# Side-chain changes in a nanobody against a four-helix bundle protein

An arginine projects from one helix of the target, a four-helix bundle protein from Pseudomonadota, offering both a charged tip and a long aliphatic stem to a binder. Here the binder is a nanobody (VHH). All structures and outcomes below come from computation, with each variant judged on its predicted interface and none on a laboratory measurement.

Target sequence: MSGFGNYARRAKEIEREIFLRGLALGVDWDDPIRLRALARHALSCKPGCVDSLFRSALSEDKLTAELFALSELMLHTMRQSAQIDVNTSAGKTWKAFGRALYQEAELLAQSKG

Starting nanobody: EVQLVESGGRLVRTGGSLRLSCAASGDIFSIIVLGWFRQAPGKEREVVAEIIRTVDLTWHADFVKGRFTISRDNAKNTVYLQMNSLKPEDTAVYYCAAHLSYGSGGGFAHWGQGTQVTVSS

Predicted complex (target, then binder):
């Protein structure tokens, strides 16, 4: 489909942007339980939810909106690279949060009934 | 519904510059990523550049080598592709596309009609 010949570079850029925003929001990147909760919130944000947060007067809501948008992009990137068997493991944050994203995405797919 | 309308494609000489525009309308809040793609005759459609609607993060294909720059103006719901140092190999129909939230269907599911760029030697 796409010509993402620099998947490793793309993954590093996404991870950096996610890490910086999580740091500003106080995310504990070493706590898998809290990472699962973060992933659940990010993937459950309905259409327009991210934009509503972005337009809030609160700076933390803008950071949250950006983190949620980056989380969905991260999951998309992980799925694309898996389909073409390309390693996109950028670092520790990517591995830990990627696991949380995959787990929560699976649960959302099962809940469709 | 999301609607995307491209404009700005035309004939330019090698070495010239051109800016393409993509105006988005409808359910724009479901858009996560906007992208520019191109398709030359007899070739598969390929990604040129992508931009996240709400975050200052962009990606460009290696074959544009810093010649093309994607940008956005959220007040106008418009994404641009600035194309510099154009080569005949850049001749193609250029499409704007939107990647929606996975809660809304996921993937690049919405495409414009395309705008023709022709670079003459």

Residues are numbered sequentially along each chain, not by an antibody scheme. In the starting model, CDR1 lies against target Pro47, Asp51 and Glu72. CDR2 reaches the arginine, Arg10, along with target residues including Glu13, Glu66 and Leu73, while CDR3 meets target Glu72 and His76.

## Loop contacts along the target helices

Changing binder Val55 to Ile in CDR2 is predicted to be neutral. Valine rests against target Glu66, and the longer isoleucine also reaches Phe54 and Leu70. The added nonpolar contact brings no clear gain, so the starting nanobody remains the best design so far.

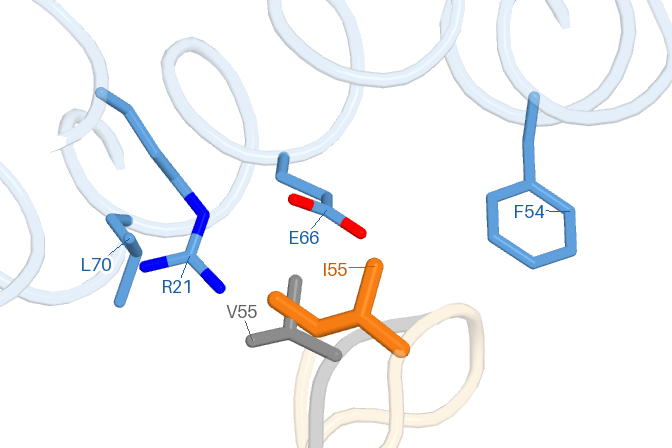
Val55 to Ile, with the old side chain in gray, the new one in orange, and target Arg21, Phe54, Glu66 and Leu70 in blue. Here and below, any dashes link polar atoms that lie close in one sampled model; the description keeps to bonds found in a majority of the models.

Computed binding goes down when binder Ser101 in CDR3 becomes Arg. Serine only grazes target Glu72. Although arginine could in principle pair with that acid, the variant cannot be placed reliably, and the contacts leave the loss unexplained.

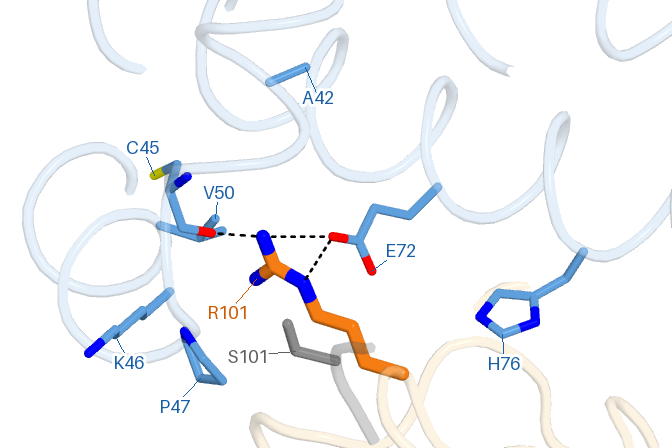
Ser101 to Arg, near target Lys46, Pro47, Glu72 and His76.

The CDR2 change Trp59 to Ser is predicted to be deleterious. Tryptophan lies against target Arg10, Ile14 and Leu73 and forms a hydrogen bond with Glu13. The variant's pose is uncertain, but serine is probably too small to span these residues.

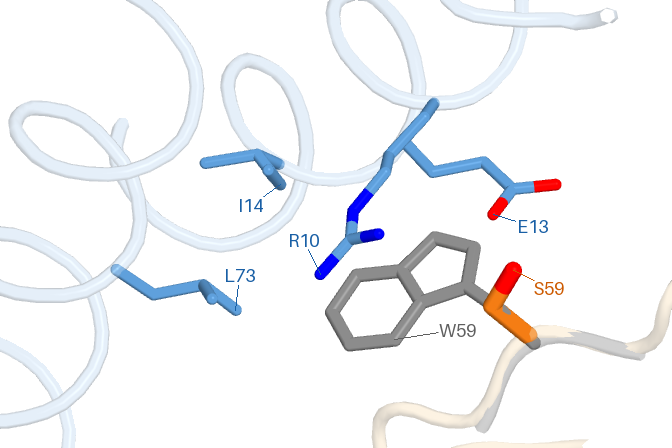
Trp59 to Ser, laid onto the earlier design's pose, with target Arg10, Glu13, Ile14 and Leu73.

With Ile32 changed to Gly in CDR1, predicted affinity falls. Isoleucine leans on target Glu72, and no dependable arrangement emerges without it. Glycine removes the side chain and frees the backbone, either of which might account for the loss.

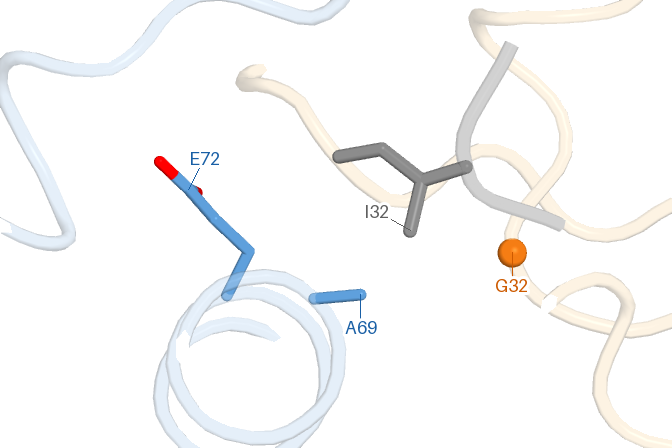
Ile32 to Gly, beside target Ala69 and Glu72.

Changing Tyr102 to Gln in CDR3 leaves computed binding about the same. Tyrosine makes a backbone hydrogen bond to target Glu72, whereas glutamine only brushes Leu43 and Glu72. The ring appears to contribute little in this design, and the change is not kept.

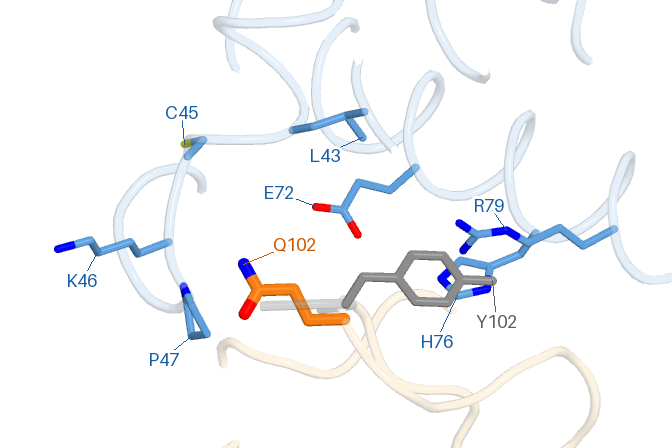
Tyr102 to Gln, with target Leu43, Glu72, His76 and Arg79.

The variant with Trp59 changed to Lys is predicted to bind worse. It has no reliable pose to compare with tryptophan's contacts at target Arg10, Glu13, Ile14 and Leu73. Lysine is longer than serine but likewise lacks a broad, flat face, which suggests that the ring matters here.

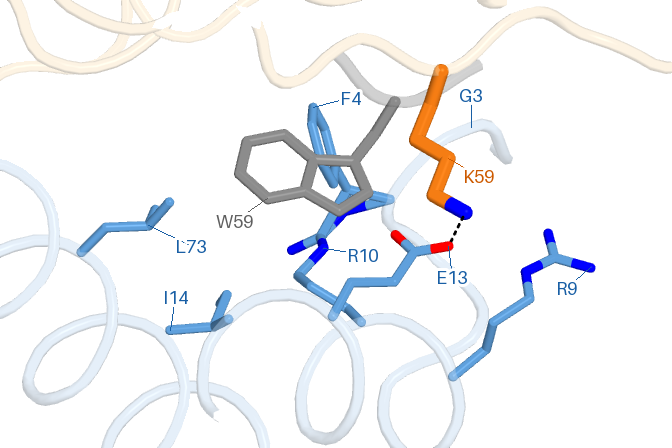
Trp59 to Lys, among target Phe4, Arg10, Glu13, Ile14 and Leu73.

Predicted affinity decreases sharply when binder Val55 becomes Tyr. Valine sits against target Glu66, while the tyrosine variant cannot be positioned with confidence. Since isoleucine is tolerated, the large, rigid ring may exceed the room available.

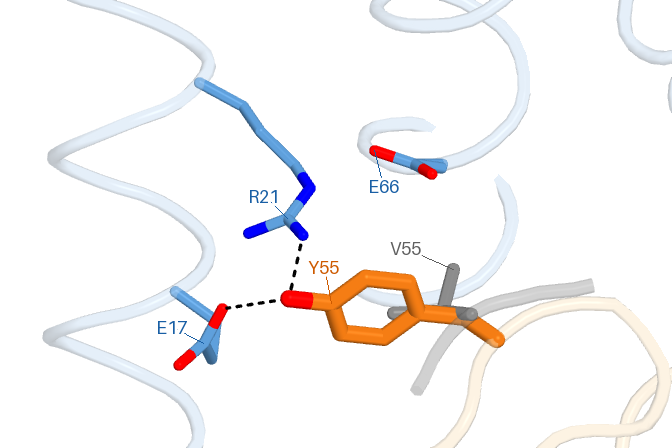
Val55 to Tyr, near target Glu17, Arg21 and Glu66.

## The surface around target Arg10, Leu73 and Arg79

Changing Glu50 to Met in CDR2 is predicted to be strongly deleterious. Glutamate forms a salt bridge with target Arg10. The variant's geometry is unresolved, but methionine has similar reach and no charge, so loss of the ion pair is a likely cause.

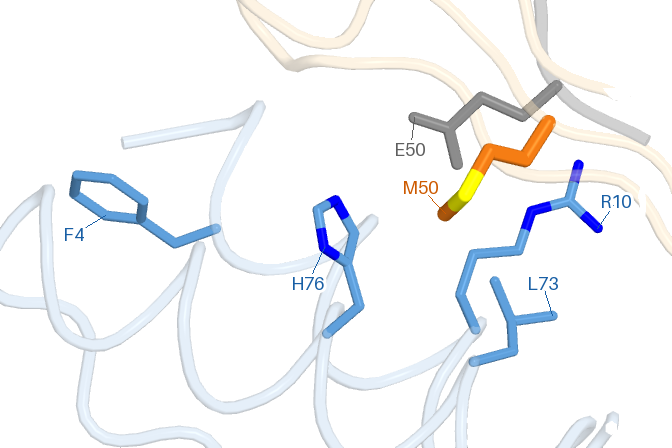
Glu50 to Met, with target Phe4, Arg10, Leu73 and His76.

Changing Ile52 to Ala in CDR2 is predicted to be strongly beneficial. Both side chains touch target Leu73, but with alanine, binder Glu50 gains a hydrogen bond to target His76 and binder Trp59 gains contact with target Phe4. The smaller residue may let its neighbors settle closer to the helices. This variant becomes the best design so far, and Ala52 is carried forward.

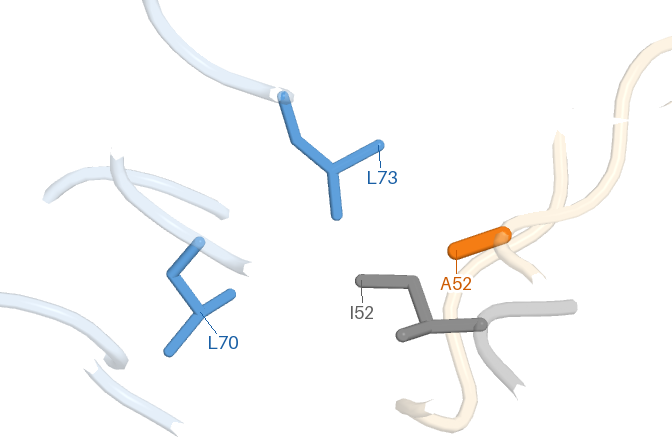
Ile52 to Ala, facing target Leu70 and Leu73.

In the Ala52 design, Tyr102 to Gln is predicted to be neutral. Tyrosine now lies against target Leu43, Leu75 and Arg79, with its backbone bonded to Glu72. Glutamine keeps the backbone bond and the Leu75 contact, and forms a hydrogen bond with Arg79. That polar contact may offset the lost packing, and tyrosine stays.

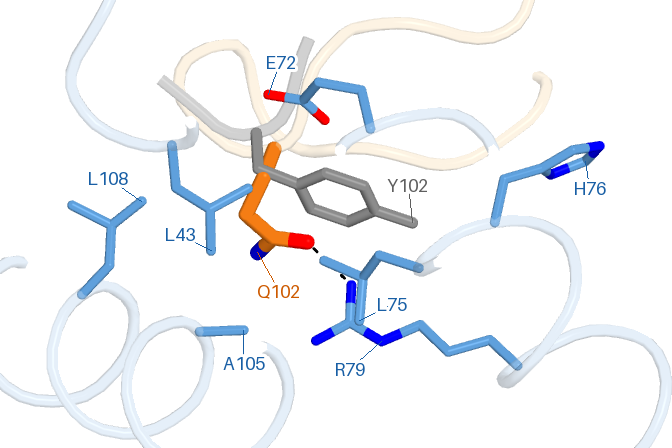
Tyr102 to Gln, with target Leu43, Glu72, Leu75 and Arg79.

When binder Glu50 becomes Thr, computed binding goes down steeply. In the best design so far, glutamate pairs with target Arg10, touches Phe4 and makes hydrogen bonds to His76 and Gln80. No trustworthy pose is found for threonine, which is uncharged and probably too short to sustain this network.

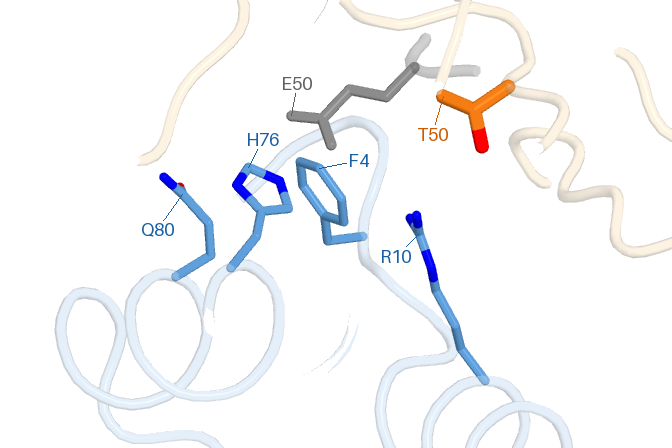
Glu50 to Thr, among target Phe4, Arg10, His76 and Gln80.

A variant changing Glu50 to Lys is predicted to bind far worse. Its placement is uncertain, but it would put a positive charge where target Arg10 had an acidic partner. Together, the methionine, threonine and lysine results suggest that this position depends on the carboxylate.

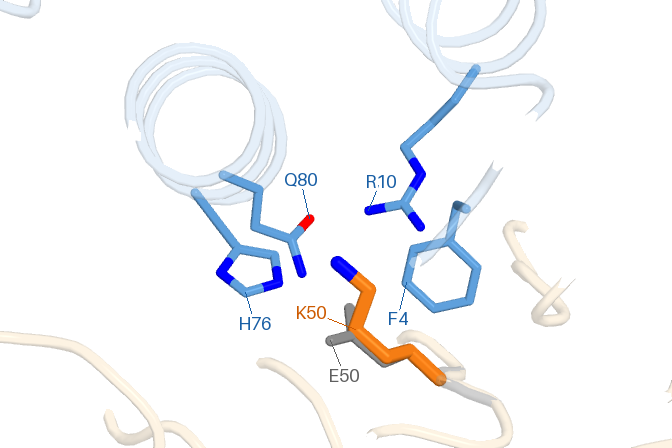
Glu50 to Lys, laid onto the earlier design's pose, with target Phe4, Arg10, His76 and Gln80.

## The target helix from Glu66 to Gln80

Predicted affinity falls with the change of binder Val55 to Phe. Valine touches target Leu70 in this design, and phenylalanine adds Glu66 and Ala69, while binder Tyr102 gains a hydrogen bond to target Arg79. However, binder Phe29, Ala52 and Trp59 lose their contacts with target Gly48, Leu73 and Ile14, respectively. The ring seems to fit only at the expense of packing elsewhere, in line with the tyrosine result.

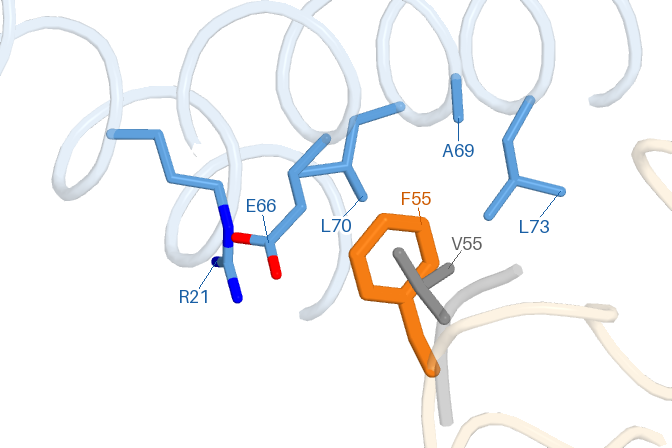
Val55 to Phe, beside target Glu66, Ala69, Leu70 and Leu73.

Changing binder Ala52 to Leu sends computed binding far down. Leucine still touches target Leu73, but the nanobody shifts: its Phe29 leaves target Gly48, and its Val47 and Glu50 leave target Phe4. Leucine and isoleucine both fare much worse than alanine, which points to limited space at this position.

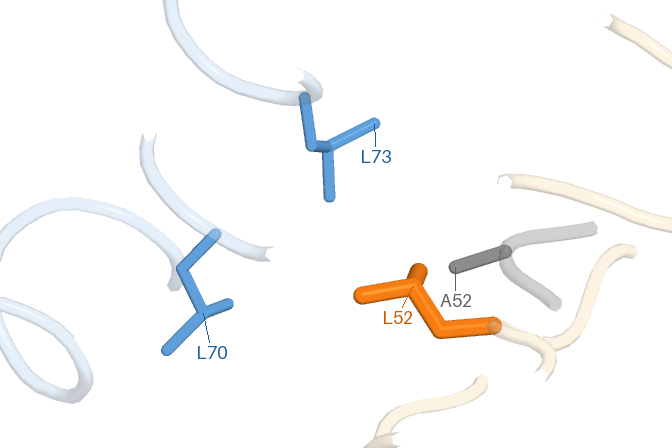
Ala52 to Leu, facing target Leu70 and Leu73.

With His99 changed to Tyr in CDR3, predicted affinity rises. Histidine lies against target His76 and forms a hydrogen bond with it. Tyrosine keeps the packing but extends to target Gln80, which it contacts and takes as its hydrogen-bond partner instead. Binder Ile32 gains contact with target His76, and the backbone of framework His60 bonds to target Asn6. Meanwhile, binder Glu50 loses its bond to target His76, and binder Trp59 parts from target Phe4. The longer reach of the phenol plausibly outweighs these losses. This variant becomes the best design so far, carrying Ala52 and Tyr99.

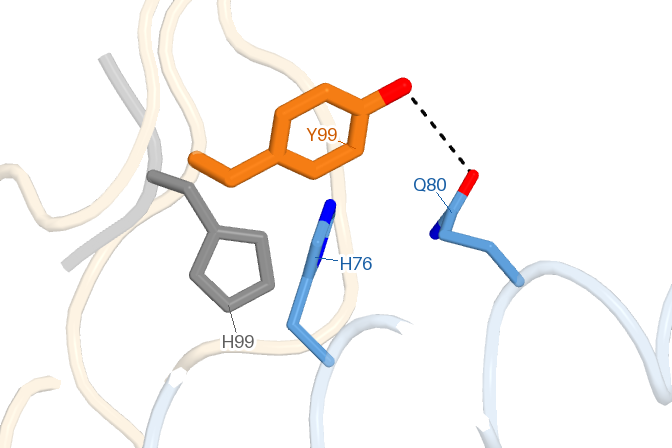
His99 to Tyr, with target His76 and Gln80.

In that design, Val55 to Ile leaves predicted affinity essentially unchanged. Isoleucine retains valine's contact with target Glu66 and adds Ala69 and Leu73, while binder Ile32 loses touch with target His76. The extra carbon again seems to be accommodated without benefit, and valine is kept.

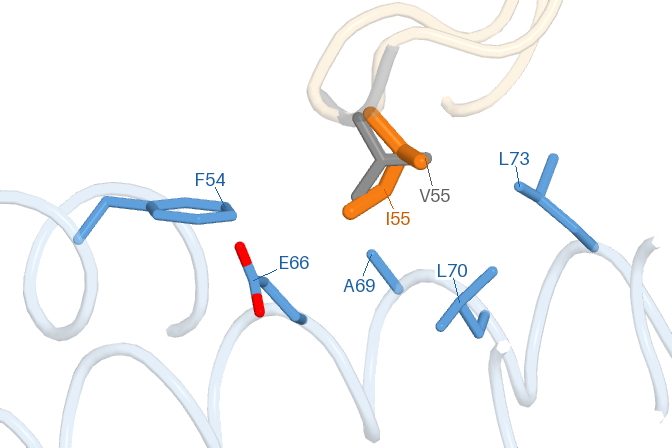
Val55 to Ile, near target Phe54, Glu66, Ala69, Leu70 and Leu73.

## The interface as a whole

The best design overall carries two changes, Ile52 to Ala and His99 to Tyr. It is predicted to bind far better than the starting nanobody, although confidence in its modelled interface is only moderate.

Final nanobody: EVQLVESGGRLVRTGGSLRLSCAASGDIFSIIVLGWFRQAPGKEREVVAEIARTVDLTWHADFVKGRFTISRDNAKNTVYLQMNSLKPEDTAVYYCAAYLSYGSGGGFAHWGQGTQVTVSS

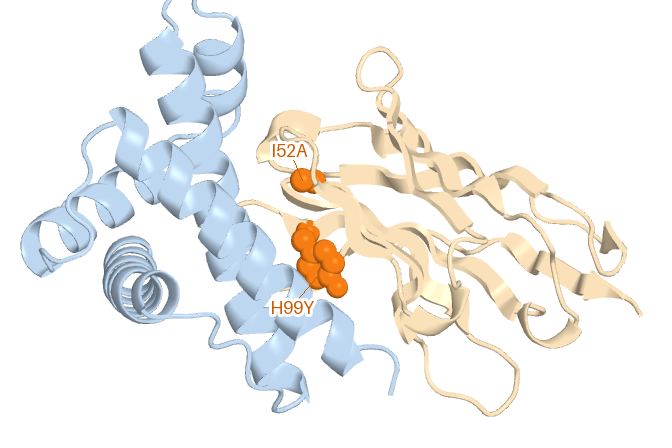
The final complex, with the target in pale blue, the binder in pale orange and the side chains that differ from the start as orange spheres.

The predictions favor a binder with glutamate at position 50 to pair with target Arg10, and tryptophan at 59 to cover target Arg10, Ile14 and Leu73 while bonding to Glu13. They prefer a small alanine at 52, opposite target Leu73, and a tyrosine at 99 that spans target His76 and Gln80. Binder position 55 suits valine or isoleucine, and 102 accepts glutamine about as well as tyrosine in the two designs where they are compared. The final model also retains binder Phe29 and Arg53 against target Asp51, though no variant tests their contribution.

The predictions argue against removing or reversing the charge at binder position 50, placing large aliphatic side chains at 52 or aromatic rings at 55, and giving up the ring at 59. Glycine at 32 and arginine at 101 are also disfavored. Extra local contact alone does not raise computed binding to this target, and side chains appear to do best when their size lets the rest of the nanobody stay seated against the helices.